# A nanobody at the surface of a DUF2240 protein

A glutamate sits on a loop just past the end of a helix in our target, a DUF2240 family protein from a Thorarchaeota archaeon. In the starting model, arginines from separate loops of a nanobody converge on it.

Target sequence, possibly one domain of the protein: MNGRDMLLVLAHLFRMKGSQVTIESAIDFLSFNCRYGLPSEVRKLLSTALNNEMISREGNTIKAEFLFDKQHLPLNLSAALGDKVSFKGDVQPLR

Starting nanobody: QVQLVESGGGLVQAGGSLRLSCAASGSIFSLIRMGWYRQAPGKQRELVAAITLSGRIKYADSVKGRFTISRDNAKNTVYLQMNSLKPGDTAVYYCNLAQVGDDFRAYYWGQGTQVTVSS

Predicted complex (target, then binder):
């Protein structure tokens, strides 16, 4: 998953949930509501986003660090993704 | 493309103040962070201050309490207020912008502005 696709997934999350969301709510939304990937893969997405400064963390909440309301979301983001949410084996899930 | 325009450098007496500005323009829709780095002759470039979109701030230890970074989101401009300047603050100050690209983080640099602090 490249940085642009991950930014669009996160933009969808933050537009629907607000600029600050609990990690639990983010996983529920992205994994179960949107079905972008398994909870373990969504945790890797969040860890990668944190490591690349796209989000910040305070306790059990995450906050957007980009202009999520300015991103152009395709009508069907799942169909527009080249690959499902998936990560190389050495990415650690966000706890 | 991304363009960074720095201003506000110059010569100042020790104990004085300067305010640096950096205006960002171009394709900056995926901006995540702006900041200031400095490089003195014979030294490596070092972080001075950075501010994220949400307003989280980081300072180098050597400038804490003396320098203040701020951002005007409407103008995509970052400011560095430098107070209680010391000769050791003499350097070229570079504006830095980070945004999300295909390889995650893409970095952009200004041309730099000279700050000289005389004793």
């Amino acid at each position: 998953m490249n940085g642009r696709d991950m930014l669009l997934v996160l933009a969808h999350l933050f537009r629907m949930k607000g600029s600050q969301v609990t990690i639990e709510s983010a996983i529920d939304f992205l994994s179960f509501n949107c079905r972008y990937g398994l909870p373990s893969e969504v945790r890797k997405l969040l860890s990668t986003a944190l490591n690349n400064e796209m989000i910040s963390r305070e306790g059990n909440t995450i906050k957007a660090e980009f202009l999520f309301d300015k991103q152009h979301l395709p009508l069907n983001l799942s169909a527009a993704l080249g690959d499902k949410v998936s990560f190389k084996g050495d990415v650690q899930p966000l706890r | 493309q991304v363009q960074l325009v720095e201003s506000g450098g110059g010569l100042v007496q020790a104990g004085g103040s300067l305010r640096l500005s950096c205006a960002a323009s171009g394709s900056i829709f995926s901006l995540i962070r702006m900041g200031w780095y400095r490089q003195a002759p014979g030294k490596q470039r070092e972080l001075v201050a950075a501010i994220t979109l949400s307003g989280r701030i980081k300072y180098a230890d050597s400038v804490k309490g003396r320098f203040t970074i701020s951002r005007d989101n409407a103008k995509n401009t970052v400011y560095l207020q430098m107070n209680s300047l010391k000769p050791g603050d003499t350097a070229v100050y570079y504006c830095n912008l980070a945004q999300v690209g295909d390889d995650f983080r893409a970095y952009y640099w200004g041309q730099g502005t000279q700050v000289t602090v005389s004793s």

Numbering runs sequentially along each chain and follows no antibody scheme. All structures and outcomes here are computed: a structure prediction decides each verdict, and nothing is measured in an assay.

That glutamate is the target's Glu53, paired with binder Arg33 and Arg105. The binder's CDR3 loop lies against the target's N-terminal helix and the helix carrying Thr48 and Asn52. CDR2 meets the target loop from Glu65 to Leu67, and CDR1 reaches target Glu53, Phe66 and Gln71. Each trial edits the current lead, which at first is the starting design.

## CDR1 and its neighbours across the site

Trial 1 makes L31I+F104S, and the variant's affinity is estimated to be far lower than that of the current lead. Binder Leu31 in CDR1 only grazes the target, whereas Phe104 in CDR3 nestles among target Asn2, Gly3, Met6, Thr48 and Asn52. After the edits, the model cannot place the binder reliably. Losing the ring is the likelier cause, although this pair cannot separate the two effects.

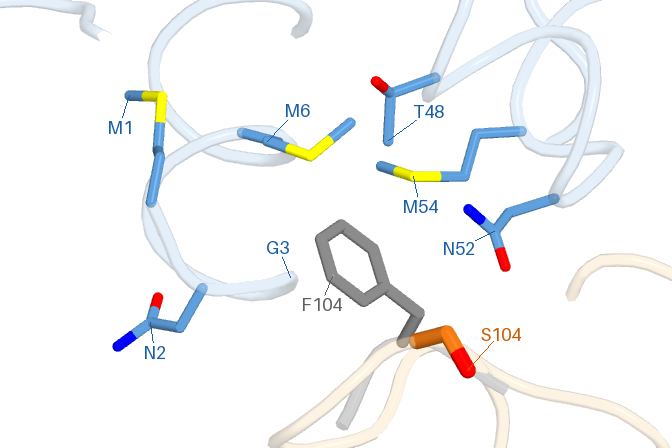
F104S beside target Asn2, Gly3, Met6, Thr48 and Asn52, with the old side chain gray, the new one orange and target residues blue. The close-ups each come from a single predicted structure, whose polar contacts are dashed; the text follows the consensus of the predictions, so the two can differ.

In trial 2 the binder is given I32V, and it is expected to bind about as well as before. Binder Ile32 rests against target Glu53 and Phe66, while valine, one carbon smaller, only brushes them and Glu65. Close packing here seems to contribute little. The starting design remains the current lead.

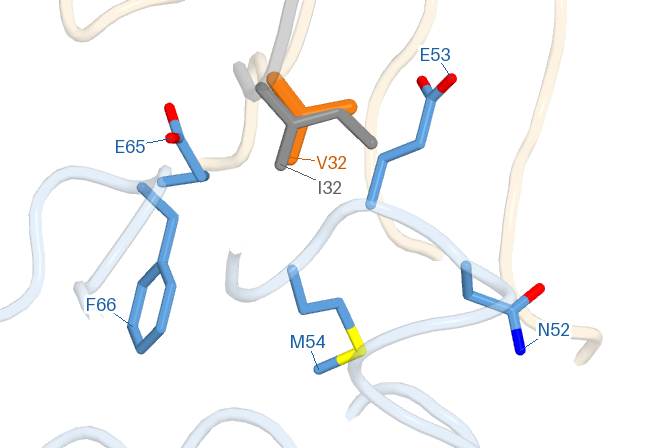
I32V with target Glu53, Glu65 and Phe66.

Trial 3 tests I32L+L53I. Should these edits be adopted, the target is predicted to be held about equally tightly. Binder Leu32 shifts its contact to target Met54, and Ile53 in CDR2 keeps the leucine's partners, target Glu65, Phe66 and Leu67. Binder Ser30 gains contact with target Leu7, but the hydrogen bonds to target Glu65 from binder Thr52 and from the backbone of Ser54 go, as does binder Arg56's contact with target Ser56. Gains and losses may cancel, and neither edit is kept.

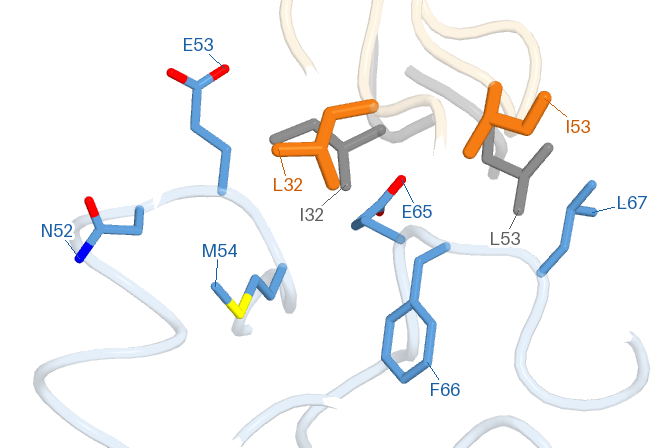
I32L+L53I with target Glu53, Met54, Glu65, Phe66 and Leu67.

## CDR3 at the N-terminal helix

Trial 4 makes D102Y, and in silico the affinity declines relative to the current lead. Binder Asp102 forms a backbone-to-backbone hydrogen bond with target Gly3 and a salt bridge with Arg4. With tyrosine, no dependable complex emerges. An acidic side chain generally suits the start of a helix, where backbone NH groups are exposed, so a bulky neutral ring may be a poor substitute.

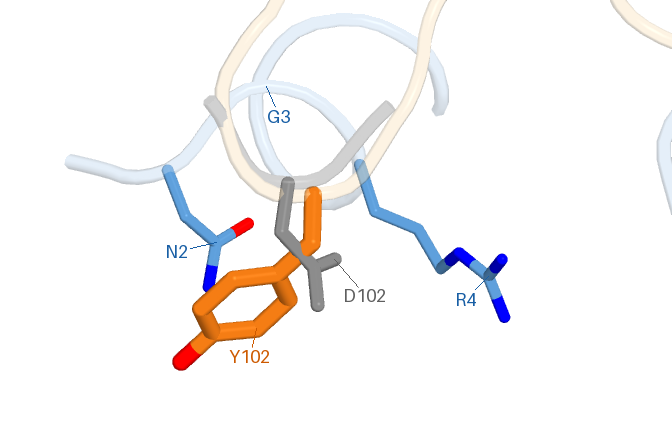
D102Y with target Asn2, Gly3 and Arg4.

Trial 5 makes F104E, whose affinity is estimated to be lower than the current lead's. The model again fails to settle on a binding arrangement. The phenylalanine covers target Gly3 and Met6, and a carboxylate there would probably have to shed water without gaining a charged partner. This time position 104 is changed alone, so the result belongs to it.

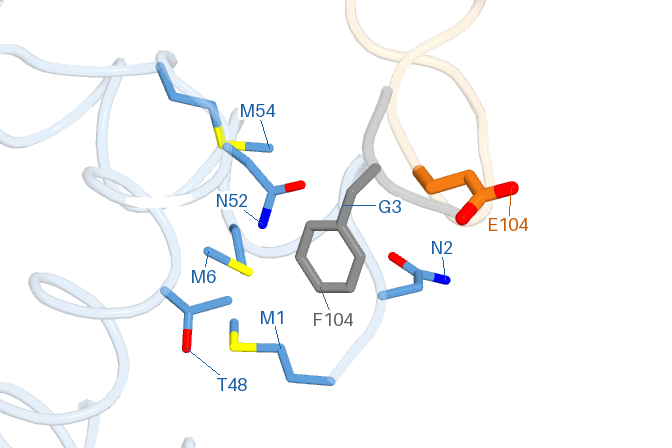
F104E with target Gly3, Met6, Thr48 and Asn52.

## Around Glu65, Glu53 and Arg4 of the target

Trial 6 gives the binder T52H, and it is predicted to bind the target worse. Binder Thr52 in CDR2 hydrogen-bonds to target Glu65, but the histidine variant has no trustworthy placement. Histidine can donate a hydrogen bond too, though its larger ring may not present the donor where the small threonine does.

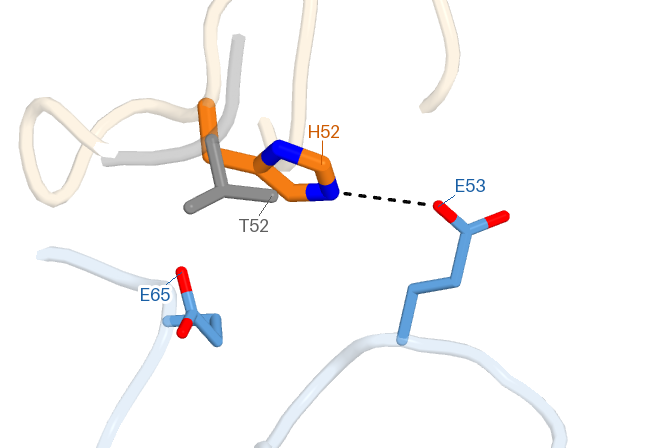
T52H with target Glu53 and Glu65.

Trial 7 tests R105K. Should it be adopted, the target is expected to be held more tightly. Like the arginine, binder Lys105 lies against target Asn52 and forms a salt bridge with Glu53, so the contacts do not explain the gain. Perhaps the slimmer positive group fits better at a glutamate shared with binder Arg33. R105K is carried forward into the current lead.

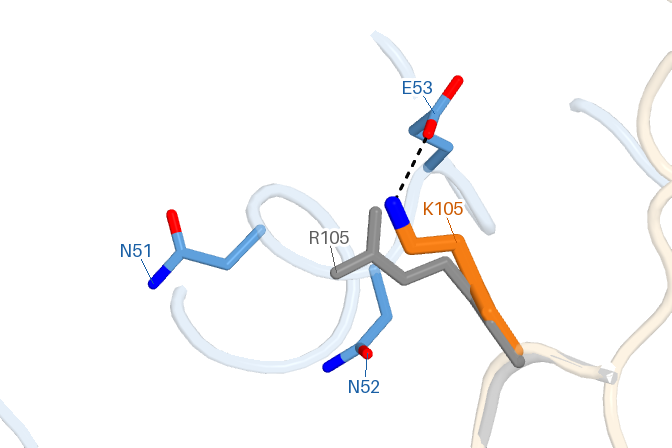
R105K with target Asn51, Asn52 and Glu53.

Trial 8 makes G101Y, and the computed affinity falls below that of the current lead. Binder Gly101 skims target Gly3 and Arg4, whereas tyrosine both leans on Arg4 and hydrogen-bonds to it. Binder Ser30 and Leu31 also pick up target Leu7 and Leu67, respectively, but binder Val100 loses target Gly3. Added contacts need not help: glycine may allow a CDR3 shape that a large side chain disturbs.

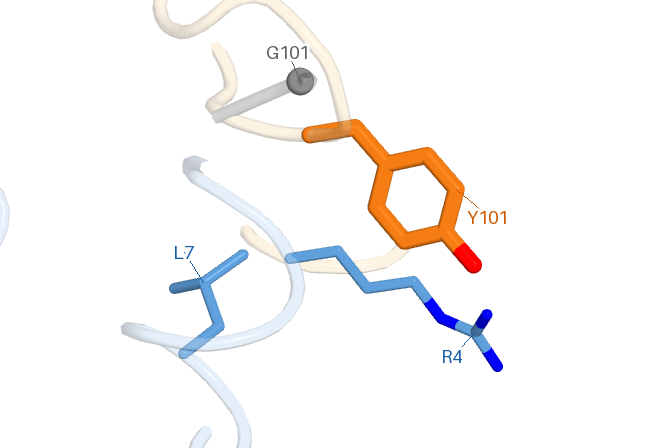
G101Y with target Arg4 and Leu7.

## Along the target loop that carries Phe66

Trial 9 makes I32H, and affinity is estimated to be far lower than the current lead's. Isoleucine's contacts with target Glu53 and Phe66 give way to a complex the model cannot resolve. Since valine and leucine were tolerated, binder position 32 seems relaxed about which aliphatic group it carries, yet poorly suited to this polar ring.

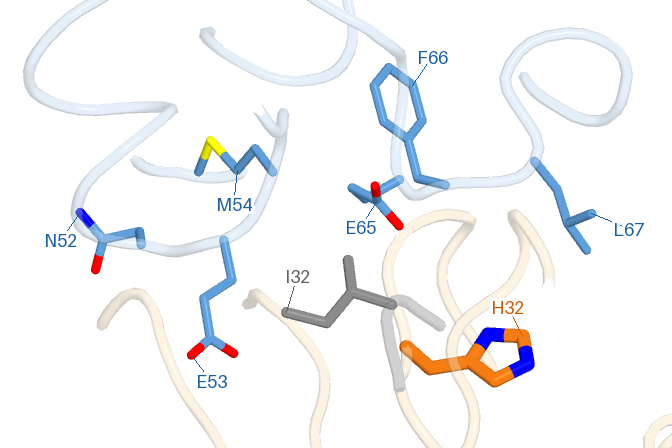
I32H with target Glu53, Met54 and Phe66.

If the binder is given S54F, as in trial 10, it is predicted to bind more weakly. Binder Ser54 hydrogen-bonds to target Glu65 through both backbone and side chain. Phenylalanine merely rests against that glutamate, and binder Thr52 and Leu53 lose their hold on it as well. The ring appears to disrupt a whole polar network in exchange for a modest nonpolar contact.

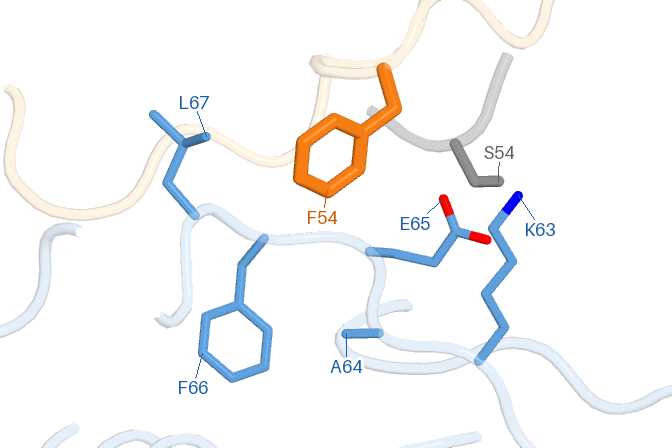
S54F with target Lys63, Glu65 and Phe66.

Trial 11 tests L53N, with which the target is predicted to be held about as tightly as before. Binder Asn53 still touches target Glu65 and Leu67 but gives up Phe66. That a polar residue can replace leucine suggests this position depends little on hydrophobic burial. The edit is not kept.

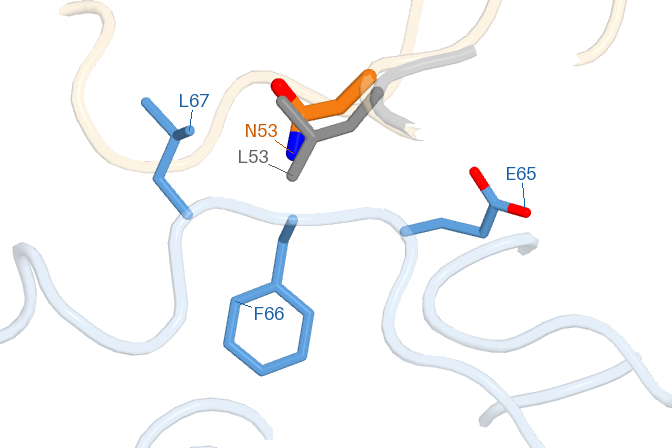
L53N with target Glu65, Phe66 and Leu67.

## The CDR3 and CDR2 loops

Trial 12 makes G101R+D102G, and in silico the affinity drops far below the current lead's. Binder Arg101, like the glycine, hardly reaches target Gly3 and Arg4. Gly102 loses the aspartate's backbone hydrogen bond to target Gly3 and only grazes Asn2 and Gly3. Together the edits loosen this anchor and add positive charge near target Arg4. Either could matter, and neither is tested alone.

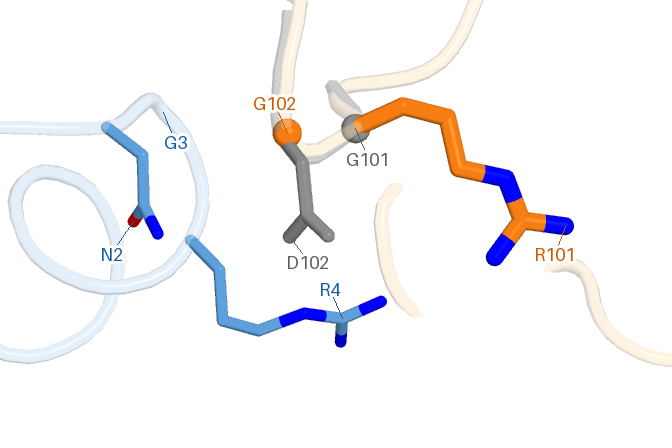
G101R+D102G with target Asn2, Gly3 and Arg4.

Trial 13 makes S54W, with affinity estimated to be much lower than that of the current lead. Where serine hydrogen-bonded to target Glu65, tryptophan leaves the model without a credible complex. Both aromatic replacements at binder position 54 fare poorly, and the larger fares worse, which points to a need for something small and polar.

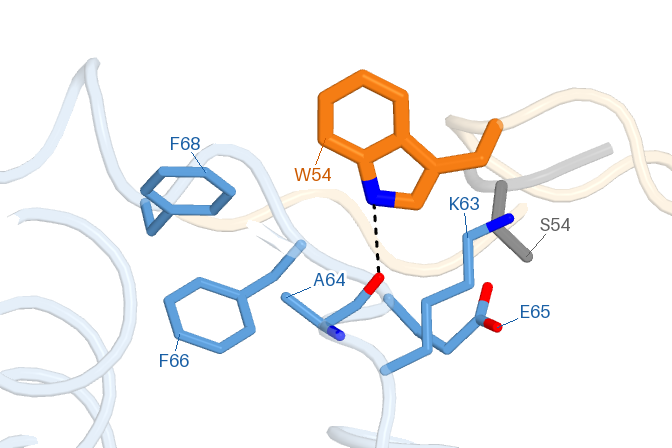
S54W with target Lys63, Glu65 and Phe66.

In trial 14 the binder is given F104Y+Y107W, and it is expected to bind the target worse. Binder Tyr104 keeps target Gly3, Met6, Thr48 and Asn52, loses Asn2, and adds a hydrogen bond to the backbone of Met1. Binder position 107 makes no lasting target contact with either side chain. The hydroxyl may fit awkwardly, or the tryptophan may alter the loop indirectly; the pair cannot tell us which.

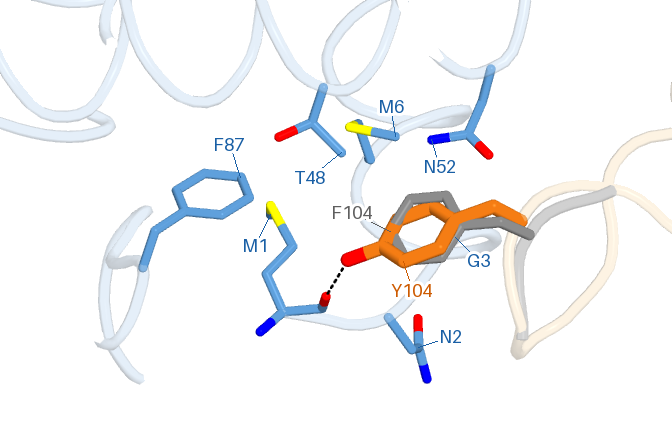
F104Y with target Met1, Gly3, Met6, Thr48 and Asn52.

## The surface around target Gly3 and Met54

Trial 15 tests V100I. Should it be adopted, the target is predicted to be held far more tightly. Binder Ile100 touches the same target residues as valine, namely Gly3, Leu7 and Met54, and binder Phe104 now reaches Met54 too. The extra carbon plausibly fills out this nonpolar patch and helps seat the nearby ring. V100I joins R105K in the current lead.

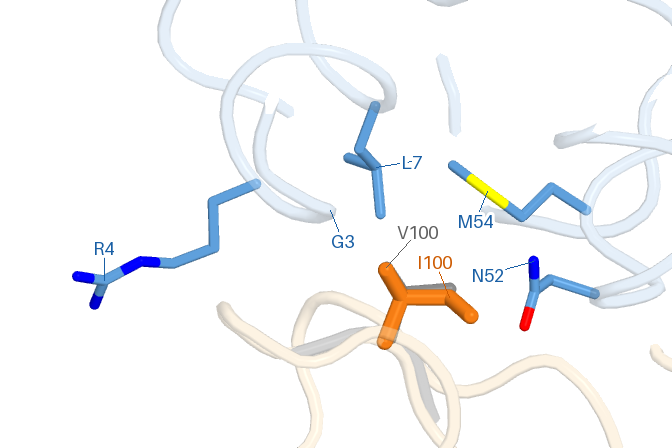
V100I with target Gly3, Leu7 and Met54.

Trial 16 makes F104I, and the modelled affinity declines sharply relative to the current lead. Isoleucine retains target Met6 and Asn52 but lets go of Asn2, Gly3, Thr48 and Met54. Across the interface, binder Ser54 loses its backbone hydrogen bond to target Glu65. Hydrophobicity alone seems insufficient, since a branched chain cannot cover the area that a flat ring does.

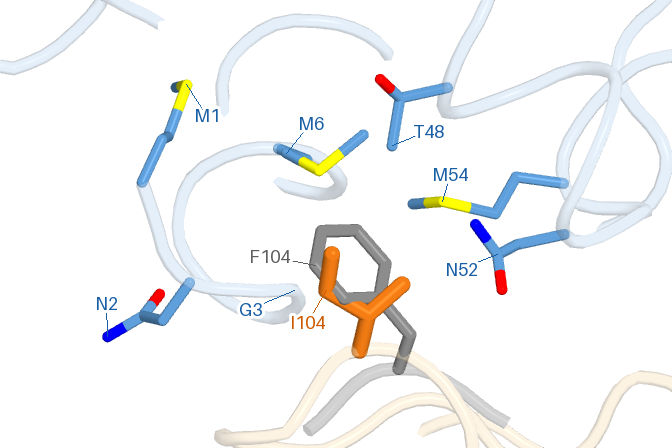
F104I with target Gly3, Met6, Thr48, Asn52 and Met54.

Trial 17 makes F104T, and its affinity is estimated to be far below the current lead's. The phenylalanine's broad contact with both target helices is replaced by an uncertain placement of the whole binder. Threonine is both short and polar, so this fits the inference that the site prefers a wide, nonpolar face.

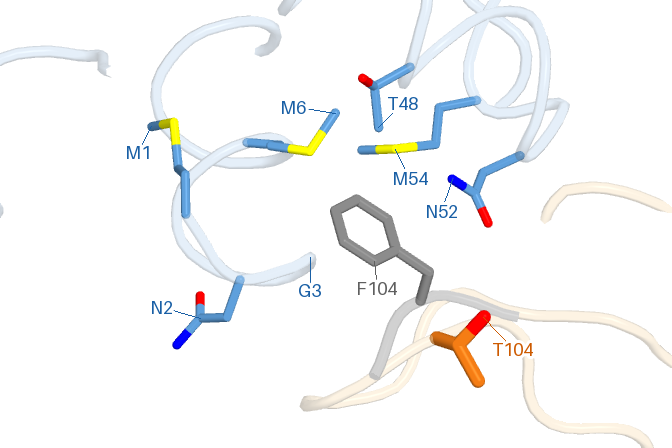
F104T with target Gly3, Met6, Thr48, Asn52 and Met54.

## The target stretch from Glu65 to Gln71

Trial 18 gives the binder F29L+L53V, and it is predicted to bind the target better. Binder Leu29 in CDR1 keeps the backbone hydrogen bond to target Gln71, and Val53 keeps the leucine's contacts with target Glu65, Phe66 and Leu67. Both side chains shrink, but the unchanged contacts offer no explanation, and neither edit can take the credit alone. Both are carried forward.

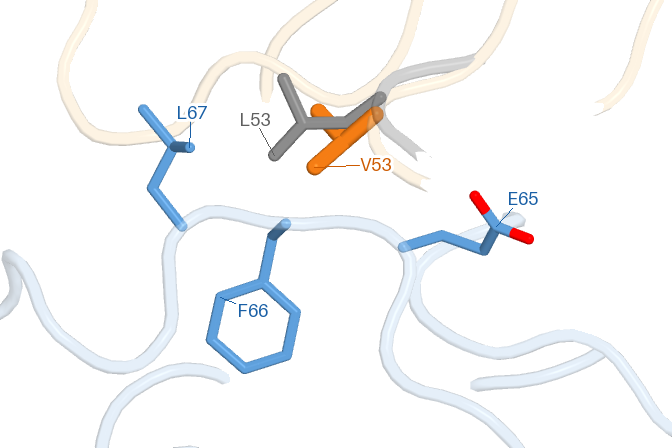
L53V with target Glu65, Phe66 and Leu67.

## The whole interface

The best design overall carries F29L+L53V+V100I+R105K. It is predicted to bind far better than the starting nanobody, and its interface is modelled with confidence.

Final nanobody: QVQLVESGGGLVQAGGSLRLSCAASGSILSLIRMGWYRQAPGKQRELVAAITVSGRIKYADSVKGRFTISRDNAKNTVYLQMNSLKPGDTAVYYCNLAQIGDDFKAYYWGQGTQVTVSS

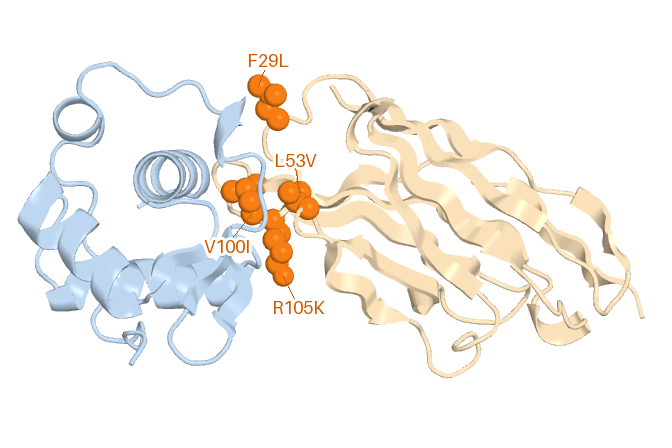
The whole final complex, with the target pale blue, the binder pale orange and the side chains that differ from the start as orange spheres.

The predictions favor a nonpolar CDR3 core against the target's N-terminal helix and Met54. Binder position 104 does best with phenylalanine, whose ring spans target Gly3, Met6, Thr48 and Asn52; no variant that replaces it keeps pace. Position 100 prefers isoleucine to valine against target Leu7 and Met54. Between them, the models favor keeping Gly101 and Asp102. The latter retains its backbone bond to target Gly3 in the final design, though not its salt bridge to Arg4.

Around this core, the predictions favor positive charge at target Glu53, from binder Arg33, which is never varied, and from lysine in preference to arginine at position 105. Target Glu65 is best met by small hydroxyl-bearing residues at binder positions 52 and 54, joined in the final model by a salt bridge from binder Arg56.

Binder position 32 accepts the aliphatic residues tried, and position 53 is more permissive still, with valine there and leucine at 29 favored as a pair. The models argue against rings at binder positions 32, 52, 54, 101 and 102, against the G101R+D102G combination, and against trading Phe104 for a small, branched or charged side chain.